# Nanobody substitutions against a Gordonia mangrovi Ltp-like domain

The surface covered by the nanobody combined a largely nonpolar helix face with neighboring loops and a scattering of polar and charged side chains. It belonged to the Ltp-like helix-turn-helix region of a putative surface-exposed lipoprotein from Gordonia mangrovi. All structures and outcomes here were predicted rather than measured, and real binding may differ.

Target sequence: MMGMSKQGLIRQLSSDAGDGFSVKDATVAVNHIEQQGDVDWNAEAVEAGQAYLDMMGMSRSGLIQQLTSDAGDQFTLEQATYAADQLGV

Starting nanobody: QVQLVESGGGVVQTGDSLMLSCTVSGHTANLRVVGWFRQTPRKQREFVAAIDLRDGSAIYGNSVKGRFTVSRDNAKNMVYLRMNSLKPEDTAVYFCAVLRFWGVRSLYPEGYDYWGQGTQVTVSS

Predicted complex (target, then binder):
Amino acid sequence: MMGMSKQGLIRQLSSDAGDGFSVKDATVAVNHIEQQGDVDWNAEAVEAGQAYLDMMGMSRSGLIQQLTSDAGDQFTLEQATYAADQLGV
Amino acid sequence: QVQLVESGGGVVQTGDSLMLSCTVSGHTANLRVVGWFRQTPRKQREFVAAIDLRDGSAIYGNSVKGRFTVSRDNAKNMVYLRMNSLKPEDTAVYFCAVLRFWGVRSLYPEGYDYWGQGTQVTVSS
Repeated sequence: MMGMSKQGLIRQLSSDAGDGFSVKDATVAVNHIEQQGDVDWNAEAVEAGQAYLDMMGMSRSGLIQQLTSDAGDQFTLEQATYAADQLGV
Repeated sequence: QVQLVESGGGVVQTGDSLMLSCTVSGHTANLRVVGWFRQTPRKQREFVAAIDLRDGSAIYGNSVKGRFTVSRDNAKNMVYLRMNSLKPEDTAVYFCAVLRFWGVRSLYPEGYDYWGQGTQVTVSS
């Protein structure tokens, strides 16, 4: 999903500009996709982290802070740390 | 529907400053981010800067960091891009766009829901 976290995708699906699902229905849909193995949140975190590094320079701690921001990307710390490791920062 | 209109483009000399405006109108209640992009004929739209309308925080692409500043005036539904120390490489059509959520998708044109028509900036040697 082009570098989206689980919570980010739920937010996108439940927004007025997105698909307009209730938060409950969006959560059910995302859980289903997750249960089917159709998404890898660690891979999404790497994709998002790469995007930030390509567009602007960041320290390891800056990248992790950006990826875990509650107002922003909402990746878990484990996912953001995995991404930082894979991207060599 | 949301409508965006850029203004303030023009022809300037290397080293000059220019300020672009983006007027956002229509159904704006849930918009969170305004992004600025630029495009030359041979290239895809390049990320320039984005601003969070709620708290005013901003991010900048590497090519413009330190030279460009984005700001907002929520009372007027306007966002500004102040471009200082302009170079010929800054010559492009500049677009503003809006997005509902802050995040990595704000770095990419494909992440934005509504776009302006663009305004030309030309920087002479």

Numbering ran sequentially along each chain, without an antibody numbering scheme. Initially, the binder's CDR3 lay across target R11, S15, A17 and the helix bearing A48, A51, Y52 and M55. Binder I59 (CDR2) and N62 (framework) met target M56, while N30 (CDR1) hydrogen-bonded to target D16. Each variant was compared with the parent sequence, meaning the best design up to that point.

## Y108→L

Predicted affinity decreased with Y108→L in CDR3. The tyrosine had rested against target A51, whereas the leucine variant could not be placed reliably. A flat ring may have covered this patch better than a shorter, branched side chain.

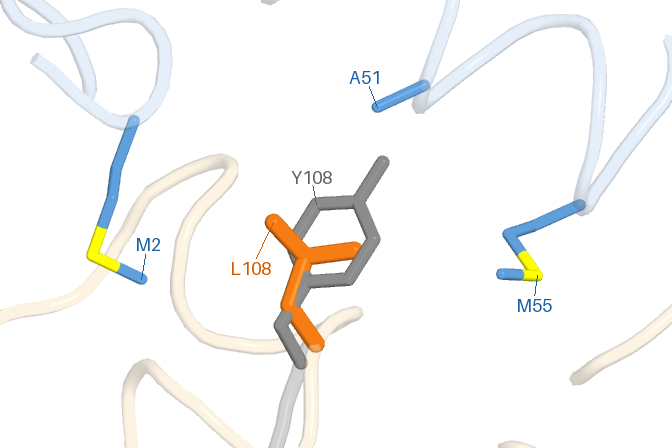
Y108→L near target M2, A51 and M55, with the old side chain gray, the new one orange and target residues blue. Here and below, any dashes link polar atoms that lie close in one sampled model; only those that persist from model to model count as bonds in the text.

## R100→Y/G103→Y

The CDR3 pair R100→Y/G103→Y was computed to be strongly unfavorable. Binder R100 had lain against target S15 and A17, and G103 had grazed target Y52 and D73. The variant's binding geometry was uncertain. A ring in place of glycine could have crowded the loop, but neither substitution was isolated.

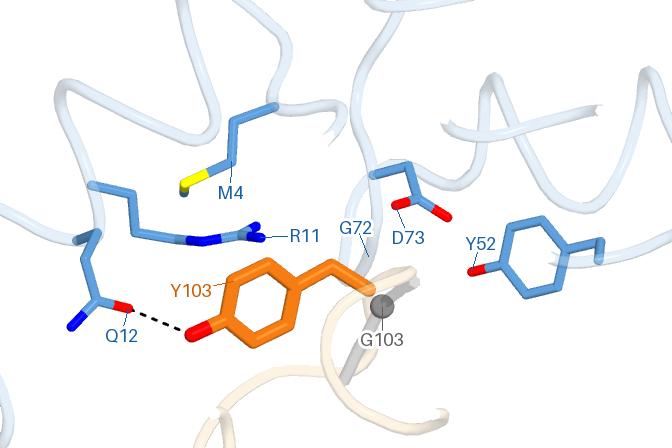
G103→Y among target R11, Y52, G72 and D73.

## W102→F

W102→F in CDR3 left predicted affinity about the same. The tryptophan had leaned on target G72, while phenylalanine formed backbone-to-backbone hydrogen bonds with A71 and G72. Elsewhere, binder Y108 reached target M2, but F101 lost target S15 and R105 lost target M4. These gains and losses may have balanced, and the parent sequence was kept.

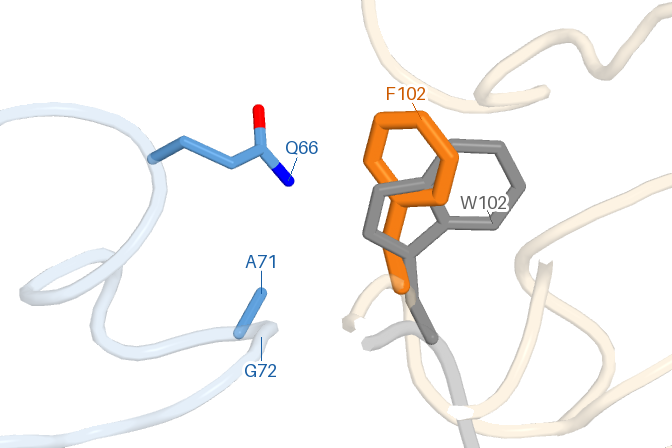
W102→F beside target Q66, A71 and G72.

## W102→F/Y108→R

Combining W102→F/Y108→R was expected to hurt. F102 again bonded through its backbone to target G72, and R108 exchanged the tyrosine's contact with target A51 for a hydrogen bond to the M2 backbone. Since W102→F alone had been neutral, the arginine was the likelier cause, again suggesting a role for the ring at 108.

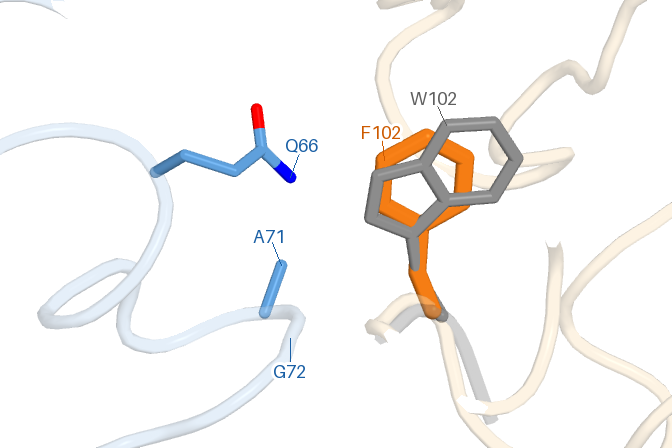
W102→F, from the double substitution, near target Q66, A71 and G72.

## R100→Q

R100→Q made no appreciable difference in the prediction and was not adopted. Glutamine replaced the arginine's packing against target S15 and A17 with a hydrogen bond to S15. This small, partly polar patch apparently did not require a positive charge.

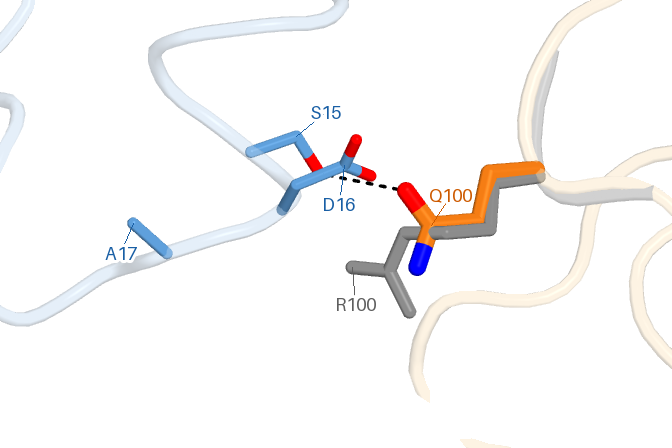
R100→Q alongside target S15, D16 and A17.

## F101→E

With F101→E in CDR3, predicted affinity fell. The phenylalanine had contacted target R11 and S15, and the variant yielded no dependable pose. Glutamate might seem a natural partner for arginine, but an aromatic ring can lie along its flat guanidinium group and hydrocarbon stem, which may have mattered more here.

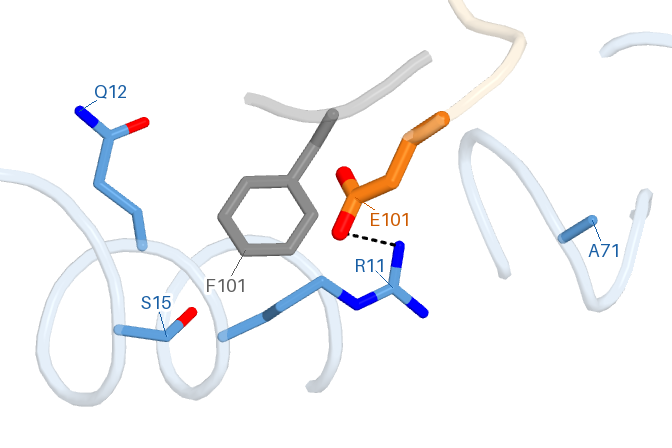
F101→E near target R11, Q12 and S15.

## V104→H/L107→F

V104→H/L107→F in CDR3 was expected to hurt badly. Binder V104 had nestled against target A48 and Y52, with backbone hydrogen bonds to Y52 and D73, and L107 had covered target A51, Y52 and M55. The model could not settle on a complex for the variant. Two rings may have been too bulky for this helix face, although their separate effects were unknown.

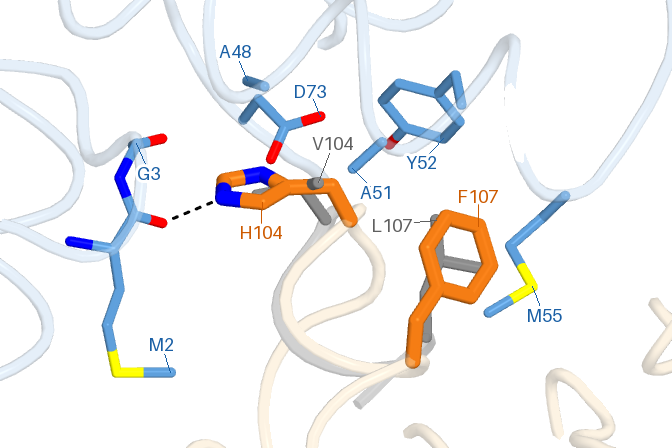
V104→H/L107→F facing target A48, A51, Y52, M55 and D73.

## V104→E

On its own, V104→E sharply decreased predicted affinity. No trustworthy arrangement replaced the valine's contacts with target A48, Y52 and D73. Glutamate would probably have buried a charge in a nonpolar site near the acidic D73. Like histidine, it was also larger and more polar than valine.

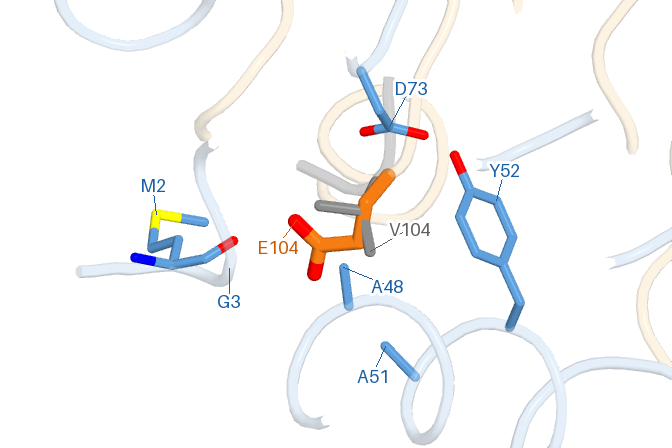
V104→E near target A48, Y52 and D73.

## G103→N/R105→M

The computed effect of G103→N/R105→M in CDR3 was roughly neutral, so the parent sequence stayed. Where glycine had only brushed the target, N103 bonded through its backbone to Y52 and pressed against D73. Position 105 switched from target M4 to M2. Binder W102 gained a hydrogen bond to target Q66, while N62 lost one to the target M55 backbone. In this pairing, at least, position 103 accepted a modest polar side chain.

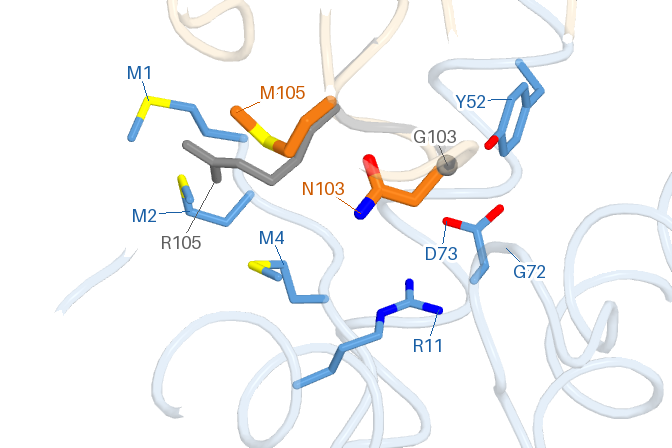
G103→N/R105→M with target M2, M4, Y52 and D73.

## R100→M/G103→L

R100→M/G103→L produced a steep drop in predicted affinity. The old contacts, R100 with target S15 and A17 and G103 faintly with Y52 and D73, gave way to an unresolved pose. Position 103 may have disfavored bulky hydrophobic groups, since asparagine had been tolerated. However, both the leucine and tyrosine variants had also lost a polar side chain at 100.

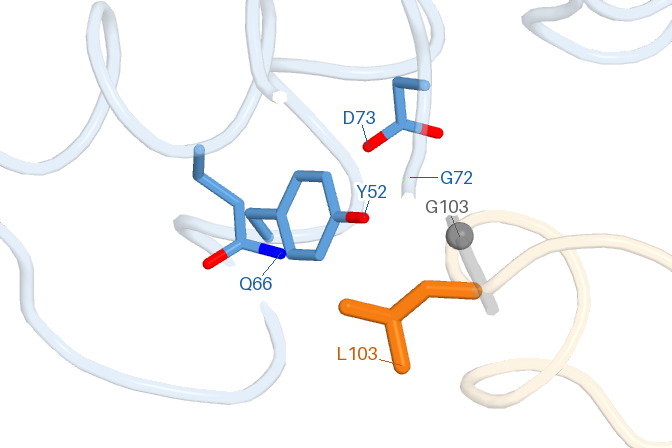
G103→L near target Y52, G72 and D73, with the variant laid onto the parent sequence's pose.

## I59→L/L107→G

Changing CDR2 and CDR3 together, I59→L/L107→G was computed to be highly unfavorable. Binder I59 had touched target M56, and L107 had spanned A51, Y52 and M55; the variant had no credible placement. Glycine removed a whole hydrophobic side chain and probably loosened the loop, making it the stronger suspect, though I59→L could have contributed.

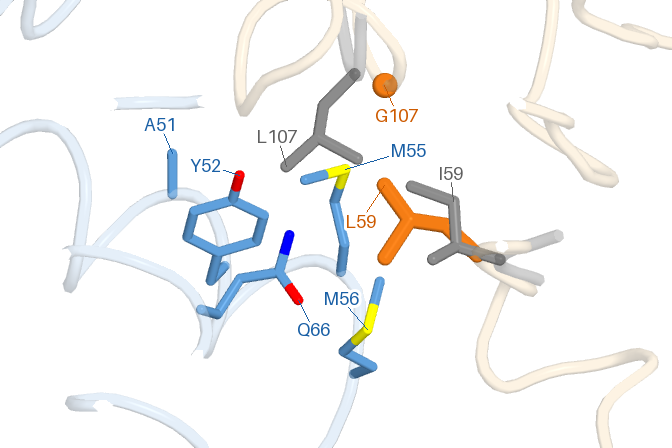
I59→L/L107→G by target A51, Y52, M55 and M56.

## S106→M

Predicted affinity increased with S106→M in CDR3, and this variant became the parent sequence. Serine had made no consistent target contact, while methionine just reached target Y52 and Q66. Its flexible, nonpolar chain may have filled space at the interface edge, but such light contact explained the gain only in part.

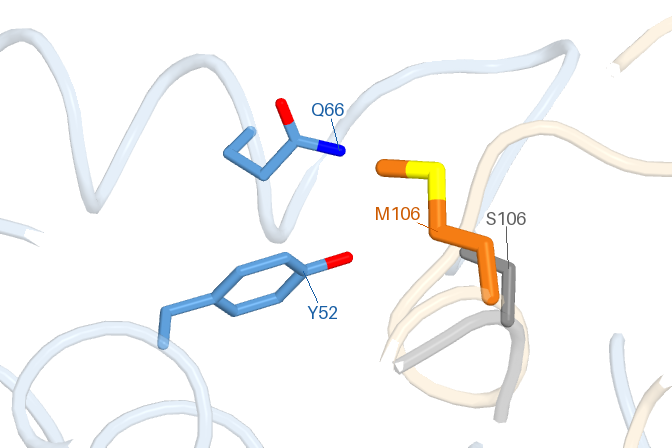
S106→M near target Y52 and Q66.

## Y108→L with M106 present

Repeated on the new parent sequence, Y108→L was computed to be unfavorable. The tyrosine's contact with target A51 disappeared, and leucine only skimmed M2. This supported the idea that the aromatic ring gave better coverage.

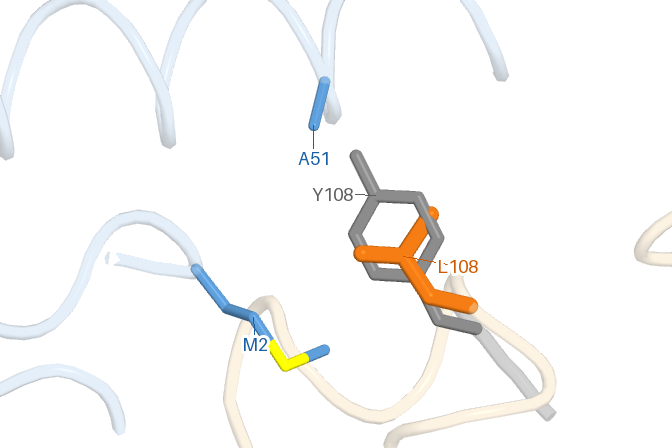
Y108→L, in the M106 background, near target M2 and A51.

## I59→M/L107→I

I59→M/L107→I lowered predicted affinity. Binder M59 added target Y52 and Q66 to the existing M56 contact, while I107 kept A51 and M55 but lost Y52. Isoleucine branches closer to the backbone than leucine and may have fitted the helix less well, although the pair did not separate the two effects.

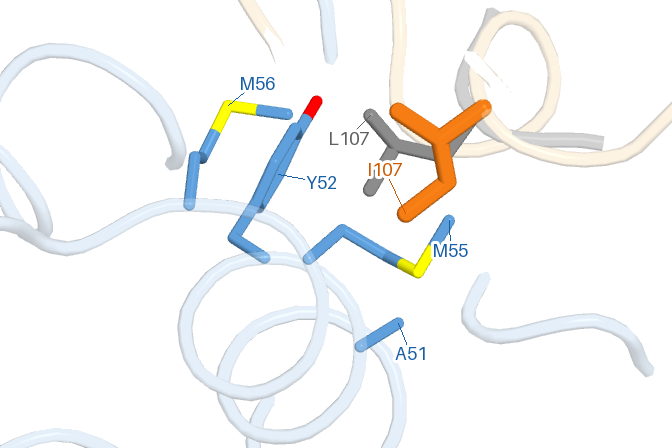
L107→I against target A51, Y52 and M55.

## L99→G/F101→Y

The CDR3 substitutions L99→G/F101→Y were expected to help, and both entered the parent sequence. Neither residue at 99 touched the target consistently. Y101 lay against target R11 as phenylalanine had, and binder R32 gained contact with target A71. Glycine may have let the loop adjust, or tyrosine may have suited the arginine better, but the contacts did not settle which.

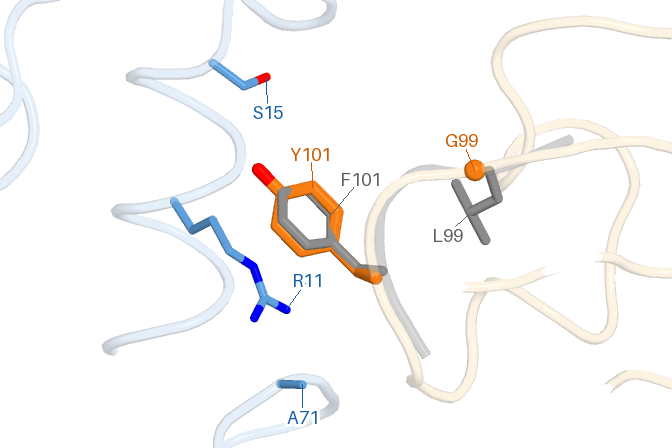
L99→G/F101→Y with target R11, S15 and A71.

## R105→E

R105→E raised predicted affinity and was carried forward. The arginine had by then only glancing contacts with target M2, M4 and Q12. Glutamate formed a salt bridge with target R11, which apparently outweighed its closeness to the like-charged D73. Binder W102 also gained a backbone hydrogen bond to target Q66 and Y108 contacted target M2, while R32 lost target A71.

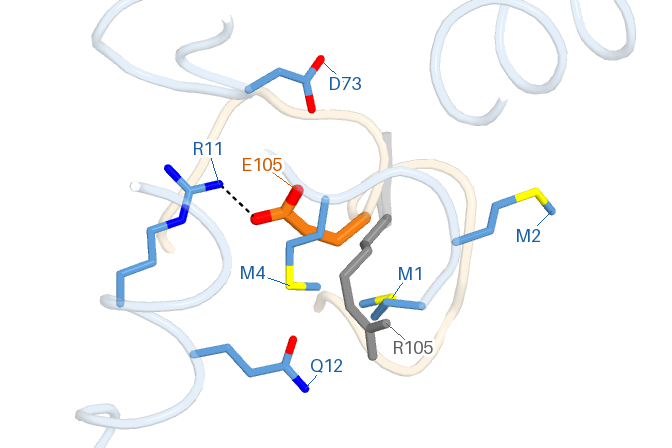
R105→E near target M2, M4, R11 and D73.

## The resulting design

The best design carried L99→G/F101→Y/R105→E/S106→M. Its predicted affinity was far higher than that of the starting nanobody, with moderate confidence in the modelled interface.

Final nanobody: QVQLVESGGGVVQTGDSLMLSCTVSGHTANLRVVGWFRQTPRKQREFVAAIDLRDGSAIYGNSVKGRFTVSRDNAKNMVYLRMNSLKPEDTAVYFCAVGRYWGVEMLYPEGYDYWGQGTQVTVSS

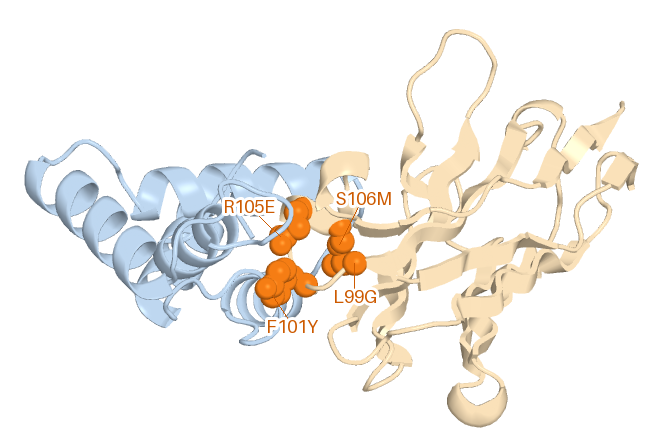
The final complex, with the target pale blue, the binder pale orange and side chains that differ from the start as orange spheres.

## What the target favored

The predictions favored compact hydrophobic side chains on the target's A48/A51/Y52/M55 helix face: valine at binder 104 and, on evidence from paired substitutions, leucine at 107. Around target R11, they favored an aromatic ring at 101 and a glutamate at 105, the latter charge suiting only one of those two positions. Tyrosine was preferred at 108 and methionine over serine at 106.

Binder I59 and N62 held the target's M55/M56 edge. Position 100 accepted arginine or glutamine near target S15, and 102 accepted tryptophan or phenylalanine beside the A71/G72 loop. The predictions argued against glutamate at 101 or 104 and against losing the ring at 108. Less certainly, they also disfavored bulky hydrophobic groups at 103, a ring at 104 and reshaping or removing the leucine at 107.